The starting design was a 119-residue nanobody (VHH) set against a STAS/SEC14 domain-containing protein from Sphingomonadales. Its CDR3 ran alongside a target strand, while CDR1, CDR2 and part of the framework lay against a neighboring helix. The structures and binding effects described here are all computed predictions, not experimental measurements.

Target sequence: MQAPEQQIHIDRANKLVDVRISGFVTAEDASWLGEDVRAAIRTFGGDVGKHVTLYDMAHLEIAPGETVEIVKAMFVNPHVRPLWARKVAIVTGSALGRLQLQRLRDARSDIALFDDRETARDWLLAP

Starting binder: EVQLVESGGGLVKPGGSLRLSCAASGFPLSDYYLFWFRQAPGKEREFVSAINPAGSTEYADSVKGRFTISRDNAKNSLYLQMNSLRAEDTAVYYCVTGDIRGGLFRLYWGQGTLVTVSS

Co-folded model of the target and the binder:
Amino acid sequence: MQAPEQQIHIDRANKLVDVRISGFVTAEDASWLGEDVRAAIRTFGGDVGKHVTLYDMAHLEIAPGETVEIVKAMFVNPHVRPLWARKVAIVTGSALGRLQLQRLRDARSDIALFDDRETARDWLLAP
Amino acid sequence: EVQLVESGGGLVKPGGSLRLSCAASGFPLSDYYLFWFRQAPGKEREFVSAINPAGSTEYADSVKGRFTISRDNAKNSLYLQMNSLRAEDTAVYYCVTGDIRGGLFRLYWGQGTLVTVSS
């Protein structure tokens, strides 16, 4: 199993937070990974809410039975609400991950799912 | 290498005050987004306060009006003044820097200082 890795890039010109998460992630890992993304979002200050966020999870592996807790820690956590982006795109390559991420959209309708980064990015940057 | 050393934690009664300090070495704090985070036993880490390079501040709702973040660029230090402390403020407090230059966002964490609010 690969150790979890997260890279966060900030594109200020496009108000884009670009997050790439890979490796094997447990619910415990997801808690601190989510806080790191929120710290990056806070650097937008008054532009929080005007930003867009890309989550590239194409190479993410999730422990069996922990998907619901990981989704809650990353996306549904009450501390996330003040930091909601204008748009959120998630790139996933897993049918199982896609099924669980569809349930996330019941809680946050601003999220869209994609198979590839370019389509997701184009959607995020469209008016 | 970035190094952050927190100090000023301790035991204090409810309603009391503490001032936390964070000394930075290996980089100038003035160029960075600066944070205080805390983690209570058995809970996830939570945001407490932030100050940006321009001096603009942000606070978690649970600490607004009681905590004040500040920075002294000459001493390369970050501070958190904590007033009207409550039992629920008991936690390990972390000084954290966010490097946003060059597009890649990275966080550097201190080792933490324990604050215990108890009768």
């Amino acid at each position: 199993m690969q150790a979890p890795e997260q890279q966060i890039h900030i594109d200020r010109a496009n108000k884009l937070v670009d997050v790439r998460i890979s490796g094997f992630v447990t619910a415990e890992d997801a808690s601190w990974l989510g806080e790191d993304v929120r710290a990056a979002i806070r650097t937008f200050g008054g532009d929080v809410g005007k930003h867009v966020t890309l989550y590239d999870m194409a190479h993410l592996e999730i422990a069996p039975g922990e998907t619901v807790e990981i989704v809650k820690a990353m996306f549904v956590n009450p501390h996330v609400r003040p930091l909601w982006a204008r748009k959120v795109a998630i790139v996933t390559g897993s049918a199982l991950g896609r099924l669980q991420l569809q349930r996330l959209r019941d809680a946050r309708s601003d999220i869209a799912l994609f198979d590839d980064r370019e389509t997701a990015r184009d959607w995020l940057l469209a008016p | 290498e970035v190094q952050l050393v927190e100090s000023g934690g301790g035991l204090v009664k409810p309603g009391g005050s503490l001032r936390l300090s964070c000394a930075a070495s290996g980089f100038p704090l003035s160029d960075y987004y600066l944070f205080w985070f805390r983690q209570a036993p058995g809970k996830e880490r939570e945001f407490v306060s932030a100050i940006n390079p321009a001096g603009s501040t942000e606070y978690a709702d649970s600490v607004k009006g009681r905590f004040t973040i500040s920075r002294d660029n000459a001493k390369n230090s970050l501070y958190l003044q904590m007033n009207s402390l409550r039992a629920e403020d008991t936690a390990v407090y972390y000084c954290v820097t966010g490097d946003i230059r060059g597009g890649l966002f990275r966080l550097y964490w201190g080792q933490g200082t324990l604050v215990t609010v108890s009768s």

Residues are numbered sequentially along each chain, not by an antibody scheme. In CDR3, G103 and F105 made backbone-to-backbone hydrogen bonds with target I10 and I8, respectively, and L104 rested on target H9. The F105 ring bridged the target's strand and helix, touching I8, I10, A39 and A40, while L107 lay against target D36 and A39.

Along the helix, binder Y33 met target T43, and F35 covered target A39 and R42. That arginine also touched binder F47 and formed a salt bridge with binder E58. In the framework, E44 hydrogen-bonded to target S31 and R45 leaned on target W32. Each design was made from, and compared with, the best one so far, called the parent.

The first design was L29I/G102D, and in silico its affinity improved over the parent's. Position 29 in CDR1 had no lasting target contact as either leucine or isoleucine. In CDR3, D102 just grazed target H9, where glycine had made no steady contact. So faint a touch hardly explains the gain, and neither replacement was tested alone. Both were carried forward.

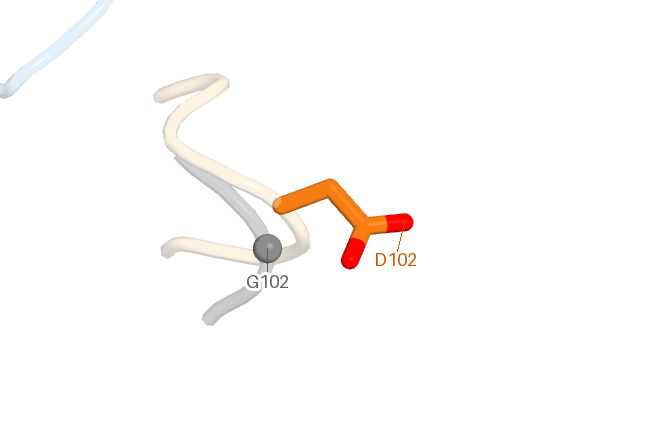
G102D, with no target residue near enough to draw; in close-ups the old side chain is gray, the new one orange and target residues blue. These views use one predicted model apiece and draw its polar contacts as dashes; the text counts only contacts that most of the models share.

For F105R, predicted binding deteriorated sharply. Phenylalanine had sat among target I8, I10, A39 and A40, whereas the arginine variant could not be placed reliably. Those target side chains are all nonpolar, so the likely problem was exchanging a well-fitted ring for a charge that is costly to take out of water.

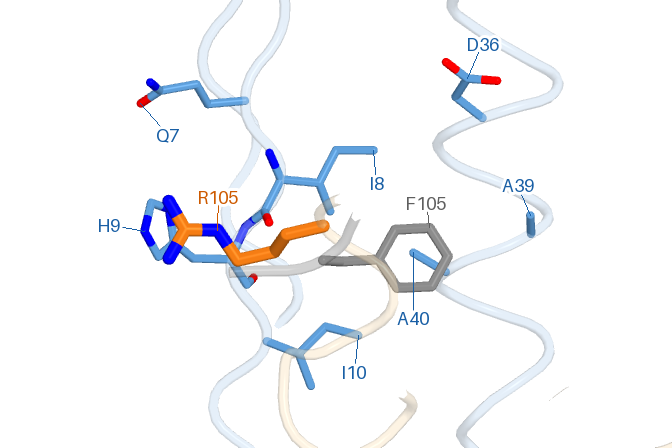
F105R laid onto the parent's pose, near target I8, I10, A39 and A40.

Judged against the parent, the L34N design had a firmer modelled hold on the target. Neither leucine nor asparagine at this CDR1 position made steady contact, so the interface offers no direct explanation. An effect on how the flanking Y33 and F35 were presented is conceivable, but only a guess. L34N joined L29I/G102D in the parent.

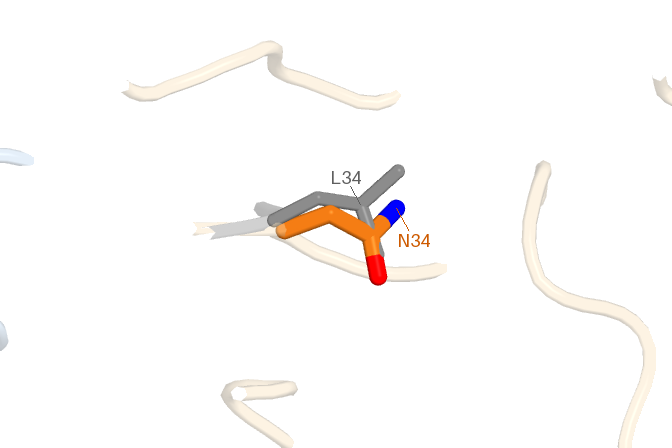
L34N, with no target residue close enough to be shown.

Carrying Y33H/L107R, the nanobody was predicted to be a much weaker binder than the parent. In that parent, Y33 hydrogen-bonded to target R12 as well as touching T43, and L107 lay on target D36 and A39. The variant had no dependable pose. Shortening the ring at 33 or placing a charge beside target A39 could each have hurt, and this design could not separate them.

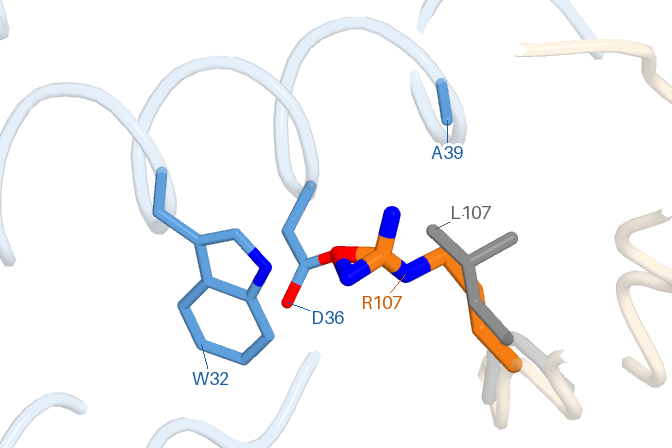
L107R beside target W32, D36 and A39.

After G98A/D102G, the binder was expected to bind more loosely. Position 98 in CDR3 had no steady contact before or after, and restoring G102 removed the light touch on target H9. Binder F35 regained its starting contact with target R42, evidently without compensating. The result fits a modest benefit from D102, but the added methyl at 98 could equally have disturbed the loop.

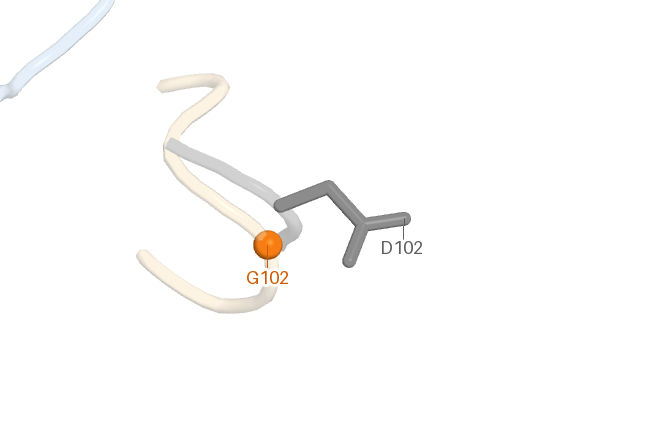
D102G, with no target residue within drawing distance.

The next design changed adjacent CDR3 residues, L104R/F105M, and the computed outcome was a steep decline in binding. L104 had rested on target H9 and F105 had filled the space between strand and helix; now no convincing arrangement emerged. Methionine is hydrophobic but lacks a broad, rigid face, and arginine may have suited H9 less well than leucine. Either could have been responsible.

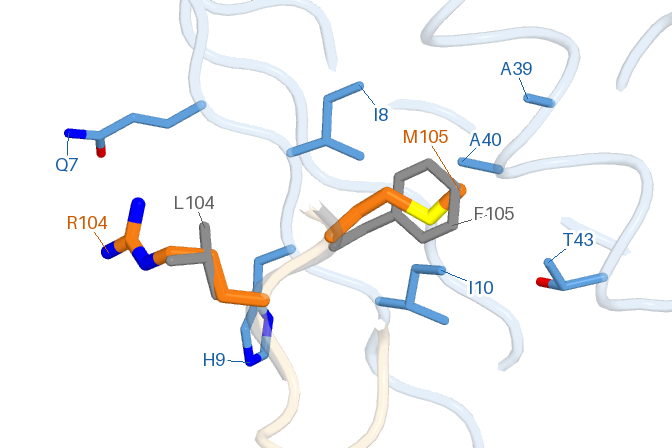
L104R/F105M with target I8, H9, I10, A39 and A40.

With Y33T/F105P, the calculated affinity fell far below the parent's. The binder's position became uncertain, leaving no new contacts to read. Threonine is probably too short to reproduce the bond from Y33 to target R12. Proline both removes the aromatic ring and lacks a backbone amide hydrogen, so it could have spoiled the pairing with target I8 along with the packing.

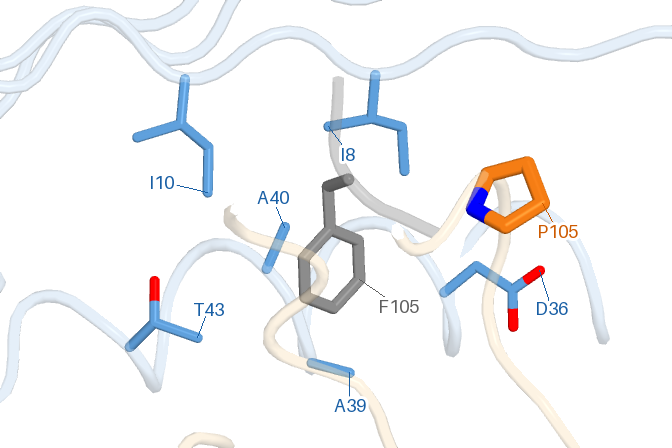
F105P overlaid on the parent's pose, with target I8, I10, A39 and A40.

For L107R alone, modelled binding worsened greatly. The leucine's contacts with target D36 and A39 gave way to no trustworthy pose. Arginine might look like a natural partner for D36, but this spot apparently preferred a compact nonpolar group against the helix. This replacement was also enough to account for the Y33H/L107R result, leaving the effect of Y33H open.

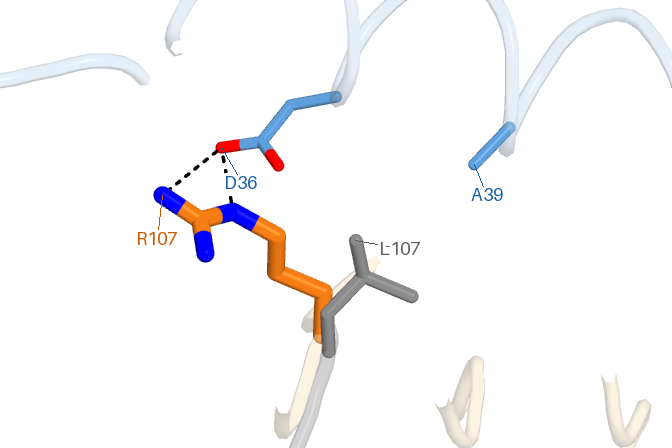
L107R next to target D36 and A39.

F105R was then tried on the parent that now included L34N, and its predicted hold was far looser. This time the binder adopted a different pose. Having left target I8, I10, A39 and A40, the new arginine lay against target A112 and the target's own R105, making a backbone hydrogen bond with the latter. That brought like charges close together, and the move suggests that the original site had lost its anchor.

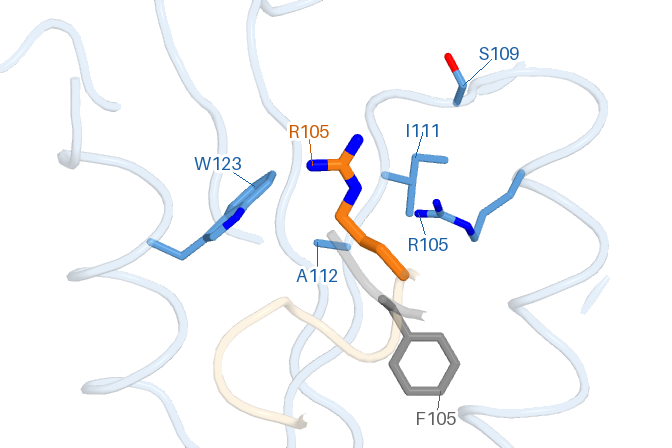
F105R with the old binder laid onto the new pose, near target R105, S109, I111, A112 and W123.

Carrying Y33W/L104V, the design was computed to be a weaker binder than the parent. Tryptophan kept the contact with target T43 and added one with R42, but lost tyrosine's hydrogen bond to R12. Valine still touched target H9. The bulkier ring may have fitted less well, or the shorter valine may have covered H9 less fully; an added contact did not guarantee a gain.

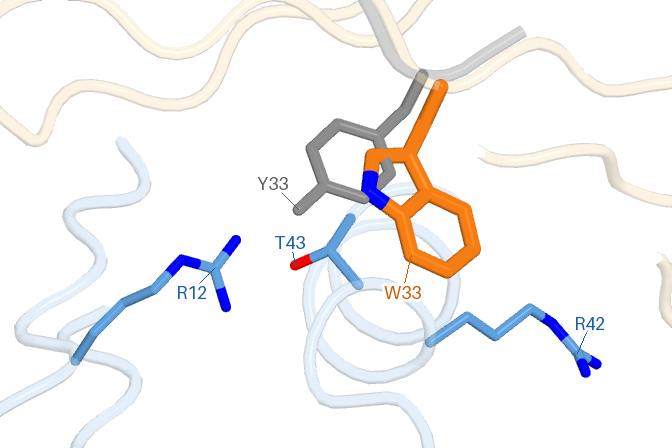
Y33W among target R12, R42 and T43.

After G103F/F105N, the nanobody was predicted to bind much more loosely. Both residues that paired with the target backbone, at I10 and I8, had changed, and no clear binding mode remained. Position 103 may have had no room for a ring, while a small polar asparagine at 105 would cover the nonpolar patch poorly.

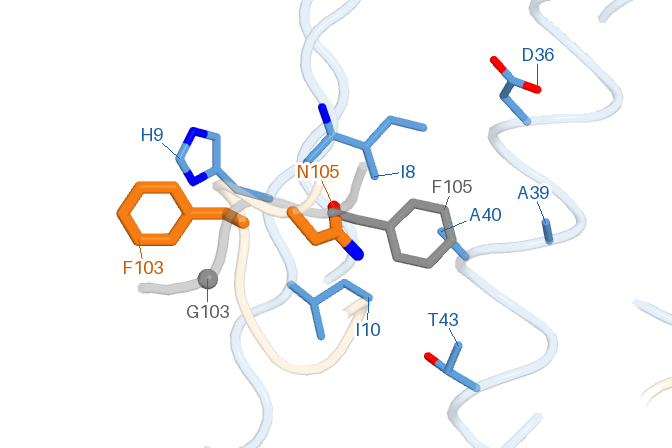
G103F/F105N laid onto the parent's pose, with target I8, H9, I10, A39 and A40.

The replacements Y33R/G103S came next, and the modelled result was a large loss of binding. The variant could not be positioned with confidence. Arginine at 33 would put a positive charge near target R12, tyrosine's former partner. Serine at 103 might have distorted the backbone where it bonded to target I10, though the two effects were not separated.

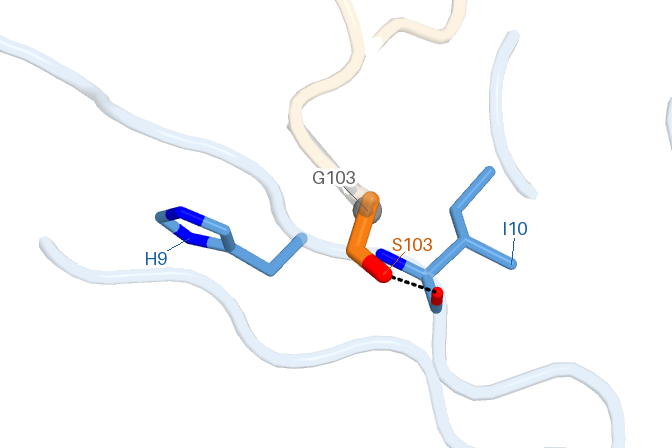
G103S alongside target H9 and I10.

For E58D/L107F, affinity in silico dropped a long way relative to the parent. Conservative as both replacements look, they left no reliable pose. Aspartate keeps the charge of E58 in CDR2 but is a carbon shorter, perhaps too short for the salt bridge to target R42. Phenylalanine keeps position 107 hydrophobic but may have been too bulky against target D36 and A39.

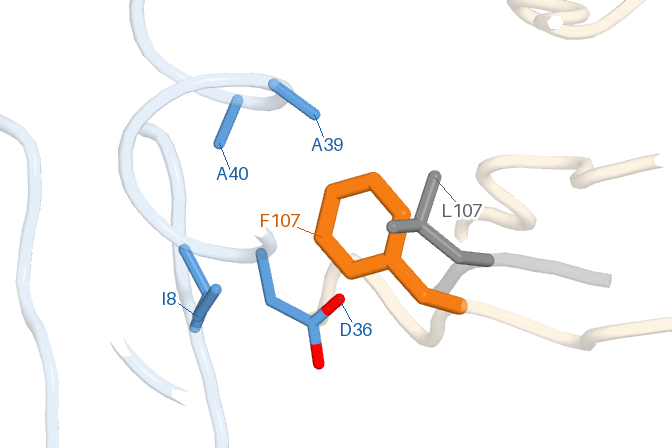
L107F near target I8, D36, A39 and A40.

With G103I alone, binding was expected to deteriorate severely. Glycine had hydrogen-bonded to the backbone of target I10, and the isoleucine variant found no well-defined position. Isoleucine has the same backbone bonding groups, so the inference is that this close approach needed glycine's small size or its unusual conformational freedom.

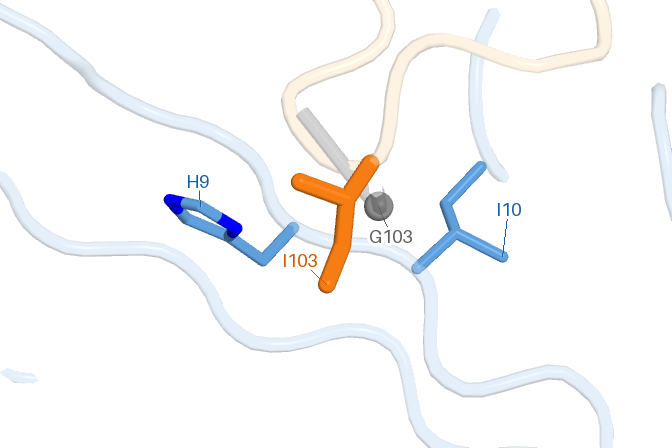
G103I superimposed on the parent's pose, beside target H9 and I10.

Set against the parent, Y33H/A54G had a firmer predicted grip. Histidine stayed on target T43 but gave up the hydrogen bond to R12, which was therefore apparently dispensable. Position 54 in CDR2 made no steady contact as alanine or glycine. Binder F35 again picked up target R42, but it had also done so in G98A/D102G, so the contacts do not settle the cause. Both replacements were carried forward, with neither individually credited.

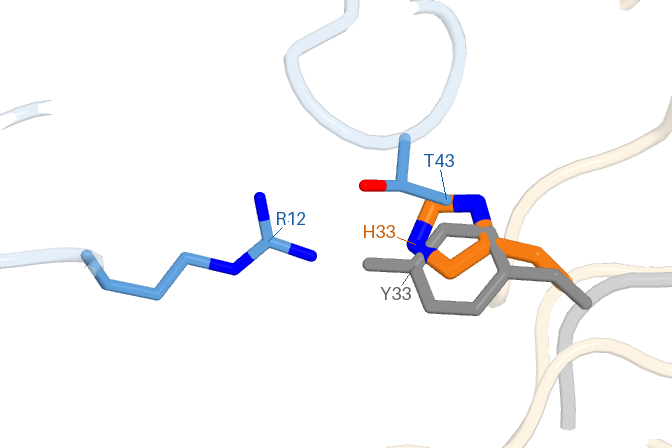
Y33H with target R12 and T43.

Bearing H33S/F105Y, the nanobody was modelled as a far weaker binder than this new parent. No credible pose was found. Serine may have been too small to reach target T43 as histidine had. Tyrosine keeps the ring at 105 but would push a hydroxyl toward target I8, I10, A39 and A40, whose side chains cannot hydrogen-bond to it.

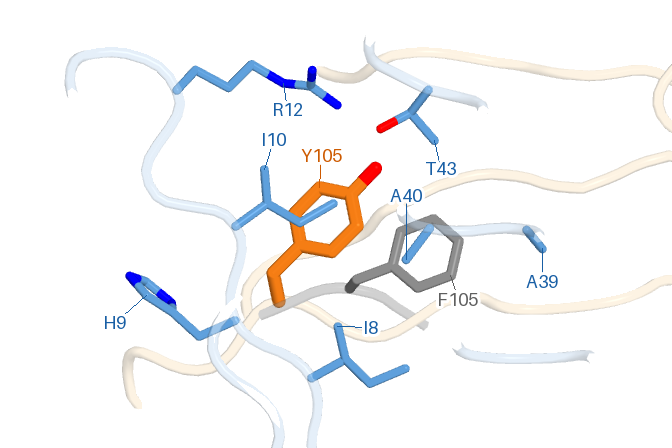
F105Y among target I8, I10, A39, A40 and T43.

After N52S/L107R, computed binding was much looser. Position 52 in CDR2 had no regular contact either way. R107 did lie against target D36 and formed a salt bridge with it, but leucine's contact with A39 disappeared, as did the parent's salt bridge between binder R45 and target D36. The new arginine seems to have displaced an existing charge partner while sacrificing nonpolar packing.

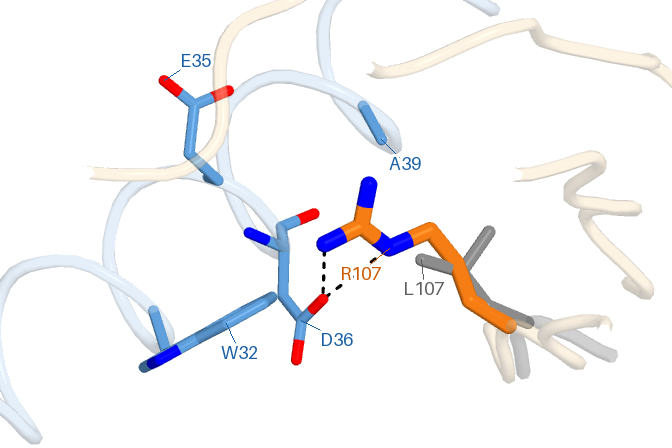
L107R with target W32, E35, D36 and A39.

Another design added a hydroxyl to each of two rings, F35Y/F105Y, and the predicted outcome was a large decline. F35 had covered target A39 and R42, and F105 the adjoining nonpolar patch; the variant could not be seated with any certainty. Crowding or burial of either hydroxyl is a plausible cause. Both designs containing F105Y fared badly, although it was never tested alone.

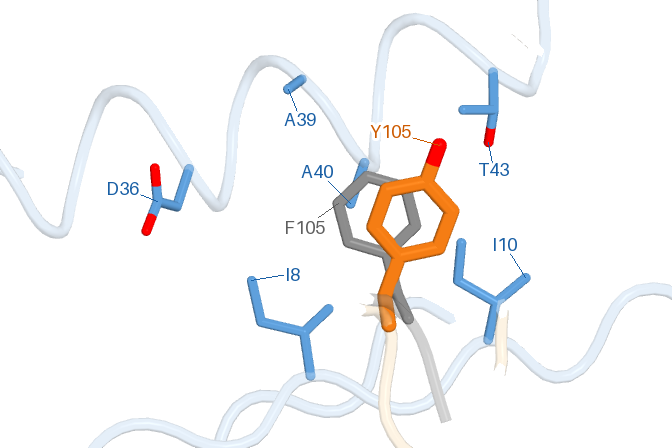
F105Y placed on the parent's pose, near target I8, I10, D36, A39 and A40.

The best design overall was L29I/Y33H/L34N/A54G/G102D. It was predicted to bind far better than the start, with moderate confidence in its interface. It kept the original arrangement of contacts, with additions that included binder I100 against target I10 and the salt bridge from binder R45 to target D36.

Final binder: EVQLVESGGGLVKPGGSLRLSCAASGFPISDYHNFWFRQAPGKEREFVSAINPGGSTEYADSVKGRFTISRDNAKNSLYLQMNSLRAEDTAVYYCVTGDIRDGLFRLYWGQGTLVTVSS

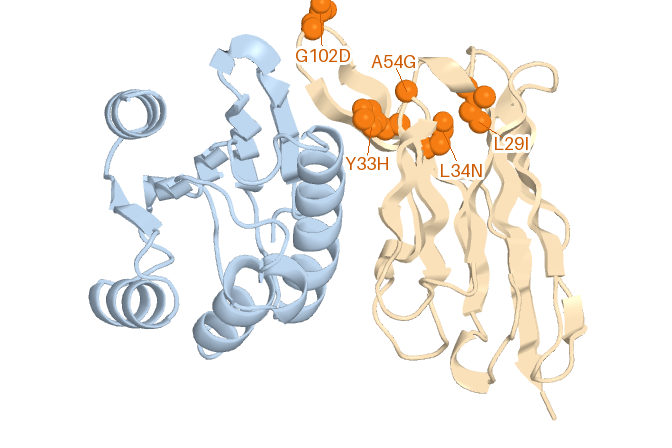
The whole final complex, with the target pale blue, the binder pale orange and side chains that differ from the start as orange spheres.

Against this target, the predictions favor a CDR3 that pairs with the I8 to I10 strand and packs nonpolar side chains against the adjacent helix. The clearest preferences on the binder are glycine at 103, phenylalanine at 105 and leucine at 107, since a single replacement at each was very costly. With less direct support, they favor leucine at 104 on target H9, phenylalanine at 35 on target A39 and R42, and a moderately sized ring such as histidine at 33 on target T43. Charges appear best placed where binder E58 meets target R42 and binder R45 meets target D36.

The predictions argue against bulk at 103, arginine at 105 or 107 and, more tentatively, hydroxyls on the contacting phenylalanines. The modelled gains came from leaving that core intact and making modest replacements at its edge or away from direct contact.